A binder for this site on the YCII-related domain-containing protein from Boseongicola faces a mixed surface. Helices and strands place acidic, basic and nonpolar side chains close together, and every polar group the binder covers needs a partner to replace the water it loses. All structures and binding outcomes here are computational predictions, and none comes from an assay.

The target is: MTRMISIARIDPSKKREDWIAEHDAKFGQYATIAGAFAHPEDKNQIAVVMNVTDLDGLRAASRSADGDTFMRERGFIEQLDYFLEA

The starting minibinder, 94 residues long, is: SEEEERRIRREARAARRLMRAAARKAKTDPTLARLYAKLKKAYDAGDRDRFDMRLNNVIRYLAEKRGVDASDFMAGGRTSEEQLDKVEELVEAS

Folding the sequences together gives this model.
Amino acid sequence: MTRMISIARIDPSKKREDWIAEHDAKFGQYATIAGAFAHPEDKNQIAVVMNVTDLDGLRAASRSADGDTFMRERGFIEQLDYFLEA
Amino acid sequence: SEEEERRIRREARAARRLMRAAARKAKTDPTLARLYAKLKKAYDAGDRDRFDMRLNNVIRYLAEKRGVDASDFMAGGRTSEEQLDKVEELVEAS
């Protein structure tokens, strides 16, 4: 298991109140969300901290038709960057 | 191995074609220009993981613009020559 920070562009109007639980139900076998941080000035930016057990699996699942649709319906637009635990 | 070296060369050629196509299309599409600039940084640096991530951002943008499914063009793993050719076709059609 390793920690990852993912920086993403989002549409906040599509964000659901229970989005962490929904993420973990969908992708939790690969990664679970440990925390999330709002950008203080840009509402379209979020930083998410994840506990990753299978990064390749997370990438495959999130890039599949079902996974990509799931994320886009909940406001995901673009991954801006990522950082892995050193 | 010679087989792996040939595959790497084919992928490099496919990536060059894709980058040229994206550069041409970026001249008339400011959003693509922004995405292309980041993609080029990873390409020039030889950073394959960031190249794949930033390529997916290009794919998502172009697929949405065209009304097609982005997942038809994204690879779950490392981008292959076949995927690069598919993405080049998406770029040229944009």

At the outset, the binder's third helix lies against target strand residues Glu78 to Tyr82, while the loop after it reaches target Arg63, Ala65 and Asp68. Each design is made from the best one so far, the current lead.

The first substitution is M53W, in the third helix, where methionine rests on target Gln79, Asp81 and Tyr82. The variant is predicted to bind far more strongly than the starting design, and it becomes the current lead. Tryptophan retains target Gln79 and Tyr82, adds Met4, Leu55, Leu58, Arg59 and Arg63, and hydrogen-bonds to Ser62. Its broad indole probably bridges strand and helix, burying nonpolar surface while satisfying its NH. Binder Lys38 also gains a hydrogen bond to the target backbone as binder Arg50 loses one.

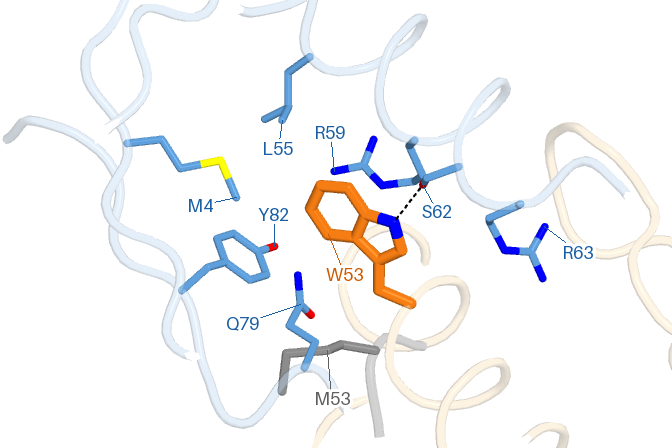
M53W is shown with the old side chain gray, the new one orange, and target Met4, Leu55, Arg59, Ser62, Arg63, Gln79 and Tyr82 blue. The close-ups each come from a single predicted structure, whose polar contacts are dashed; only those that persist from model to model count as bonds in the text.

D69Y and A70K alter the loop, where binder Asp69 forms a salt bridge with target Arg72 and binder Ala70 lies against it. With this pair, predicted binding gets far worse. No reliable arrangement of the complex emerges, but removing an acid and adding a base beside arginine plausibly turns attraction into repulsion.

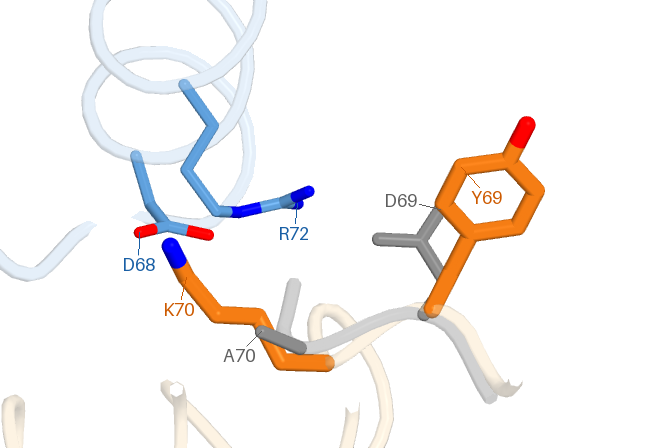
D69Y and A70K are overlaid on the earlier pose beside target Asp68 and Arg72.

K38I replaces the second-helix lysine that hydrogen-bonds to the backbone of target Leu80. The computed effect is strongly unfavorable for binding. Isoleucine finds no lasting partner, and binder Trp53 loses target Met4. A branched hydrocarbon cannot donate the hydrogen bond, which may help hold this helix against the strand.

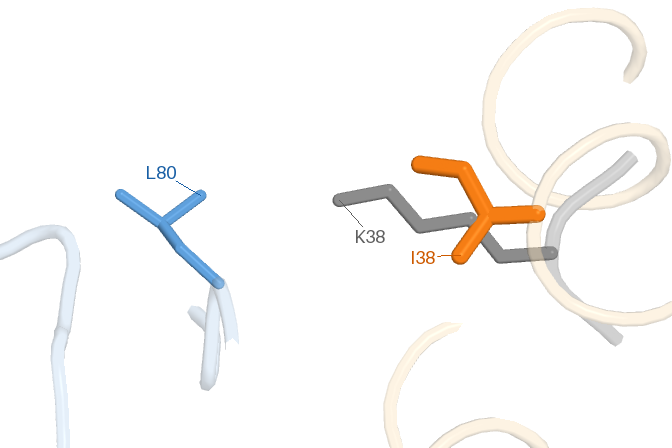
K38I is shown beside target Leu80.

N57L changes a third-helix asparagine that touches target Glu78 and hydrogen-bonds to the backbone of Gln79. Compared with the current lead, it is predicted to reduce affinity greatly. The binder's placement becomes uncertain. Leucine is similar in size, so the likely cost is leaving a backbone polar group without its amide partner.

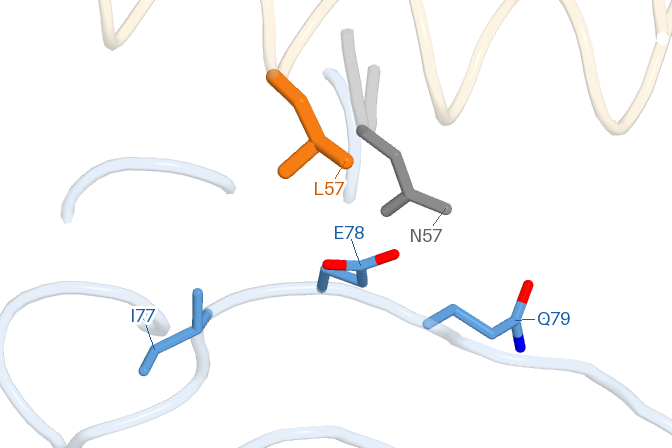
N57L is shown with target Ile77, Glu78 and Gln79.

L35D changes a second-helix leucine that leans on target Glu78. Once it is introduced, the modelled interaction weakens sharply. No dependable binding geometry remains, perhaps because the new carboxylate repels the glutamate.

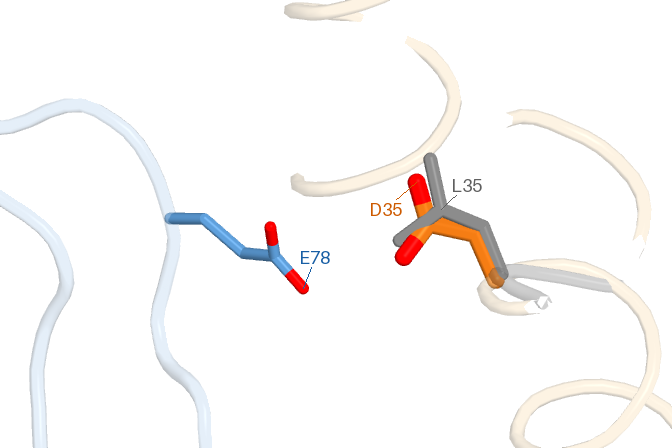
L35D is overlaid on the earlier pose beside target Glu78.

Next come R60H and G76P. The binder's third-helix Arg60 pairs with target Asp68 and lies against Arg72 and Phe76, while its loop Gly76 shares a backbone hydrogen bond with target Arg63. This variant is expected to bind far more weakly than the current lead. Histidine hydrogen-bonds to target Asp68 and Arg72 but loses the salt bridge and Phe76, and proline makes no stable contact. Either histidine's shorter reach or proline's constrained backbone could be responsible.

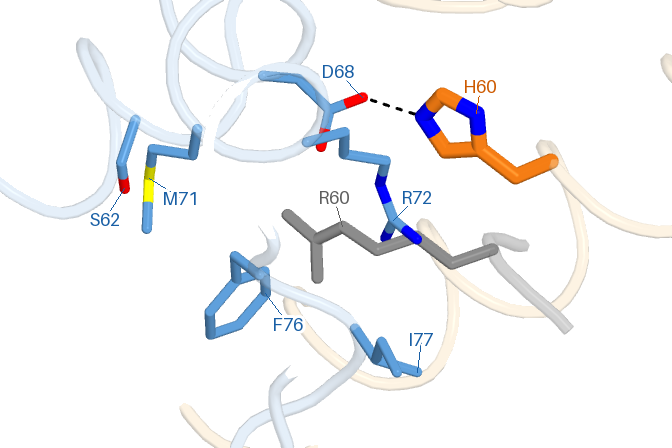
R60H is shown with target Ser62, Asp68, Met71, Arg72, Phe76 and Ile77.

D49E and R60A change that same arginine along with third-helix Asp49, which forms a salt bridge with target Arg59 near target Asp56. Here, predicted binding gets much worse. The complex has no trustworthy geometry. Alanine cannot replace arginine's charge or reach, and the longer glutamate may misplace its carboxylate, but the two effects cannot be separated.

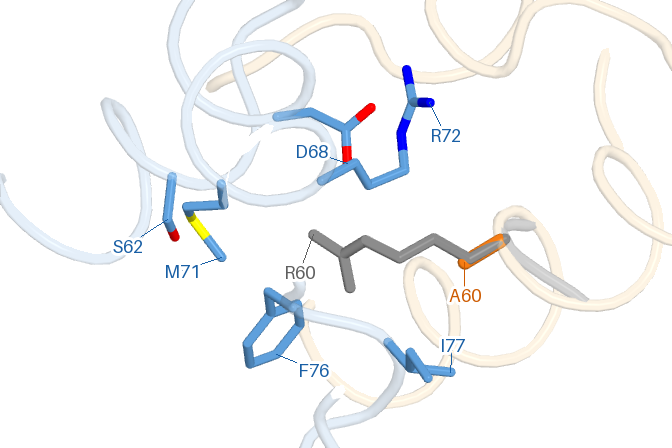
R60A is overlaid on the earlier pose near target Asp68, Arg72 and Phe76.

W53Y and M74E change the tryptophan spanning helix and strand, and a loop methionine touching target Arg63, Ser64 and Asp68. Their predicted effect is highly unfavorable. The binder no longer settles convincingly on the site. Tyrosine may fill the space less well, and glutamate may be repelled by target Asp68.

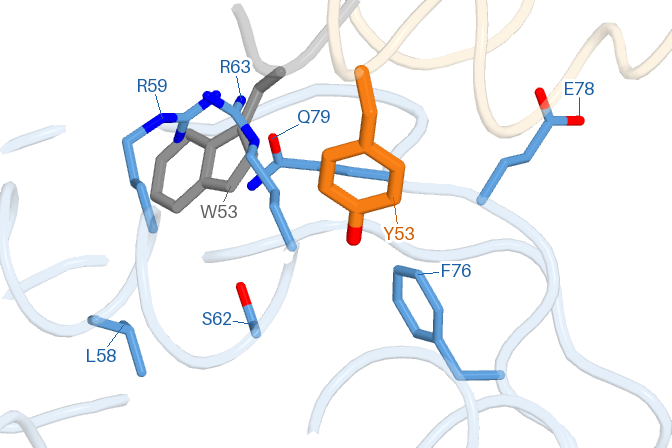
W53Y is shown with target Leu58, Arg59, Ser62, Arg63, Phe76, Glu78 and Gln79.

L35Q and S71A replace the leucine beside target Glu78 and a loop serine that touches target Ala65 and bonds through its backbone to Asp68. Relative to the current lead, the pair is predicted to enhance affinity, and both are carried forward. Alanine keeps the serine's contacts, so the hydroxyl seems dispensable. Glutamine only grazes target Glu78, and binder Arg60 gains a hydrogen bond to the backbone of target Ser62. A neutral amide probably suits its acidic neighbor better than aspartate does, though neither substitution can be credited alone.

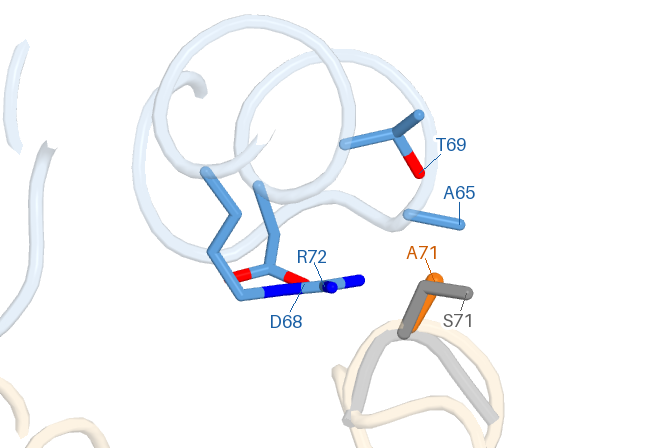
S71A is shown with target Ala65, Asp68, Thr69 and Arg72.

D49H and D69S replace the aspartates that pair with target Arg59 and Arg72, respectively. With both in place, the computed interaction weakens greatly. The new contacts are uncertain, but neither replacement is negatively charged, so losing the salt bridges is a likely cause.

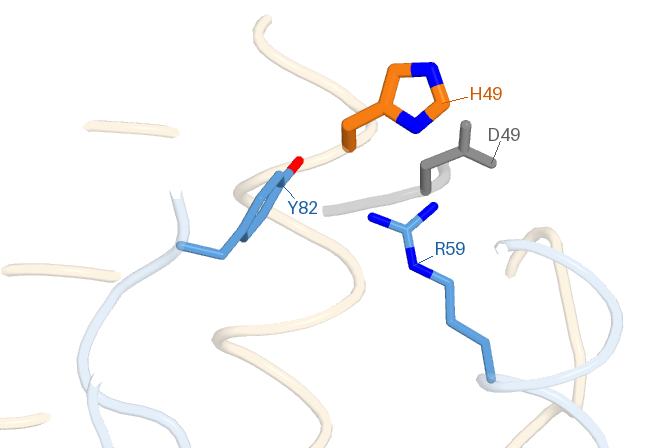
D49H is shown with target Arg59 and Tyr82.

R34H and R78F alter two binder arginines. Second-helix Arg34 pairs with target Glu78 near target Arg9, and loop Arg78 sits close to target Arg59. The variant is expected to bind much more weakly than the current lead. It adopts no clear orientation. Any relief of like-charge repulsion may be outweighed by losing the salt bridge.

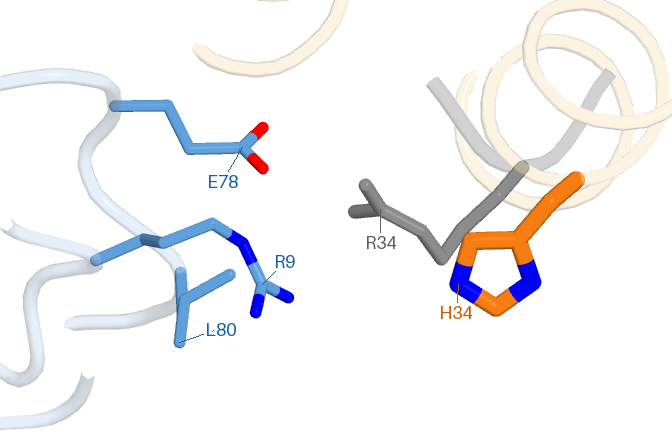
R34H is shown with target Arg9, Glu78 and Leu80.

D52W and W53N shift tryptophan one position along the third helix. Binder Asp52 touches target Arg63, while binder Trp53 reaches from target Leu55 and Leu58 to Tyr82. For this pair, modelled binding gets far worse. No convincing complex appears in the model. Adjacent helical positions point about 100 degrees apart, so the relocated indole probably cannot fill the space that asparagine leaves.

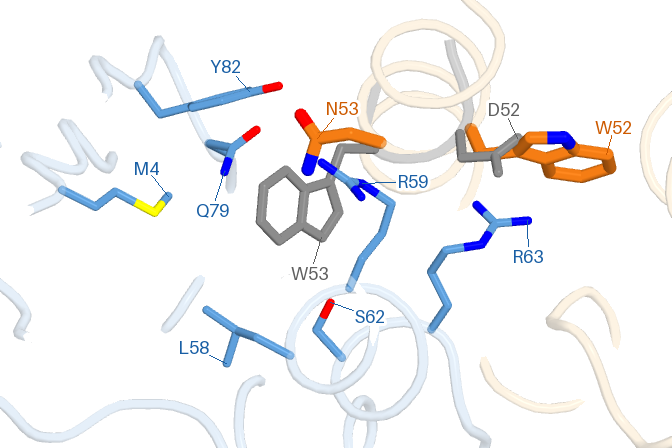
D52W and W53N are overlaid on the earlier pose near target Met4, Leu58, Arg59, Ser62, Arg63, Gln79 and Tyr82.

R34Y and D49N change the binder's partners for target Glu78 and Arg59. The expected effect on binding is very unfavorable. The binding mode is unresolved. Both replacements can hydrogen-bond but are neutral, which suggests that charge matters at one or both positions.

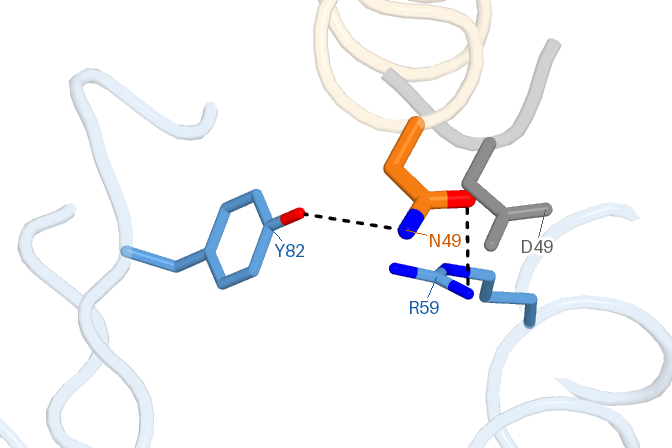
D49N is shown with target Arg59 and Tyr82.

N56L and R78Y replace a third-helix asparagine that lies against and hydrogen-bonds to target Arg63, and the loop arginine near target Arg59. Against the current lead, they are predicted to reduce affinity sharply. The binder cannot be placed reliably. Leucine's inability to accept the hydrogen bond is one plausible cause, though tyrosine may contribute.

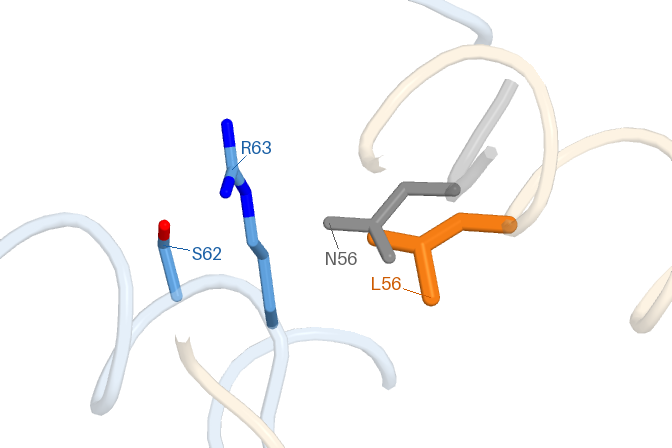
N56L is shown with target Ser62 and Arg63.

W53M restores the original residue where tryptophan contacts both the target's helix and its strands. Once methionine returns, the predicted interaction weakens greatly. It touches only target Gln79, Asp81 and Tyr82, and binder Lys38 loses its bond to target Leu80. This lone reversal supports the idea that the indole both fills the site and positions neighboring contacts.

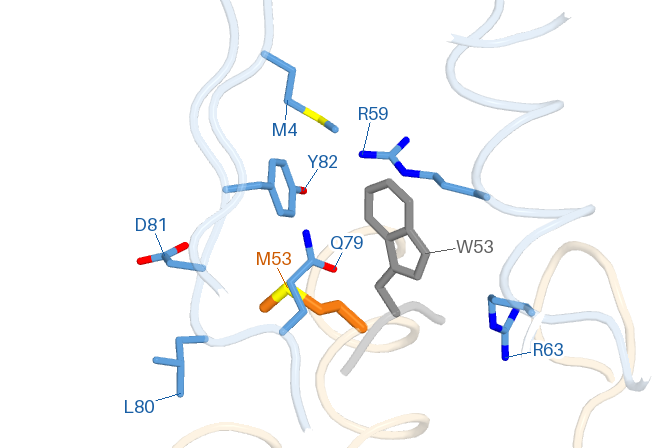
W53M is shown with target Met4, Arg59, Arg63, Gln79, Leu80, Asp81 and Tyr82.

R48Y and N56S both fall in the third helix, where binder Arg48 has no persistent target contact and binder Asn56 engages target Arg63. The variant is predicted to bind more strongly than the current lead, and it takes over that role. Serine keeps the hydrogen bond with less packing, while tyrosine also finds no regular partner. A small polar group appears sufficient at position 56, but the contacts do not explain the gain.

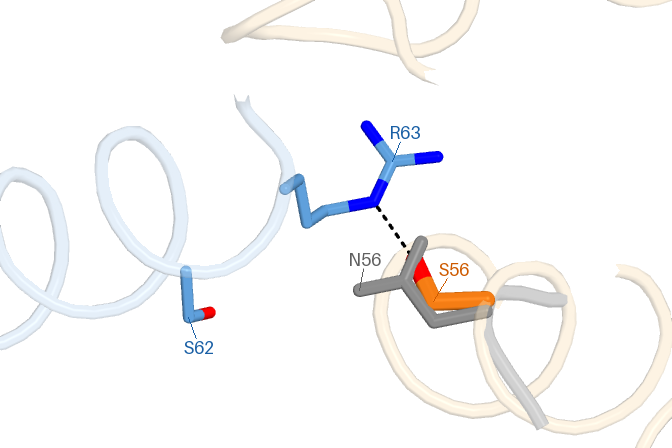
N56S is shown with target Ser62 and Arg63.

K38E and R78Q change the lysine bonded to the backbone of target Leu80 and the arginine near target Arg59. With these substitutions, computed binding gets far worse. No well-defined complex results. Glutamate, like isoleucine, cannot donate lysine's hydrogen bond, which may explain the loss. Binder Arg78 is never changed alone, so its role stays open.

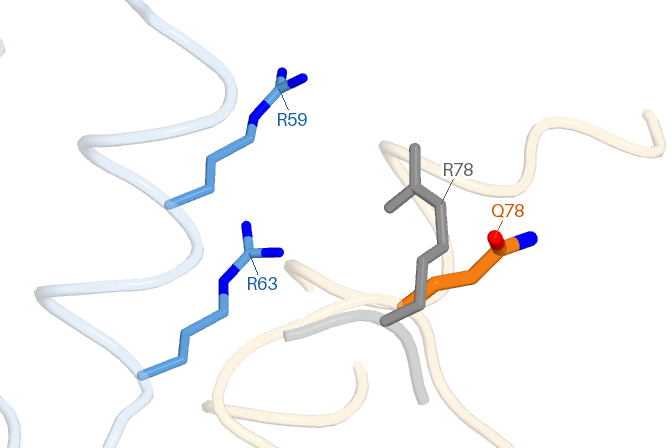
R78Q is shown with target Arg59 and Arg63.

The best design overall carries L35Q, R48Y, M53W, N56S and S71A. It is predicted to bind far better than the start, with a confidently modelled interface in which binder Gln35 hydrogen-bonds to target Glu78.

Its sequence is: SEEEERRIRREARAARRLMRAAARKAKTDPTLARQYAKLKKAYDAGDYDRFDWRLSNVIRYLAEKRGVDAADFMAGGRTSEEQLDKVEELVEAS

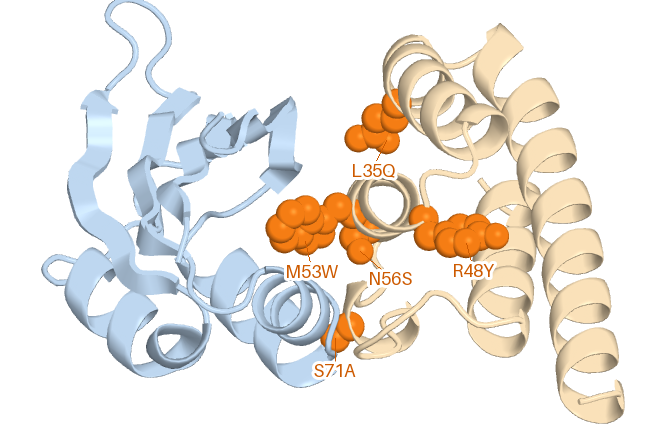
The final complex is shown with the target pale blue, the binder pale orange, and side chains that differ from the start as orange spheres.

Above all, the predictions favor tryptophan at binder position 53, reaching target Met4, Leu55 and Leu58 while bonding to Ser62. Along the target strand, they favor side chains that hydrogen-bond to its backbone, namely binder Lys38 and Asn57, with an uncharged residue at position 35. Paired substitutions suggest, less firmly, keeping binder Arg34, Asp49, Arg60 and Asp69 opposite target Glu78, Arg59, Asp68 and Arg72, respectively, and offering target Arg63 a small polar residue at 56 and glycine at 76. The predictions argue against shrinking or moving the tryptophan, exchanging hydrogen-bonding side chains at the interface for hydrocarbons, neutralizing salt bridges, and placing an acid beside target Glu78.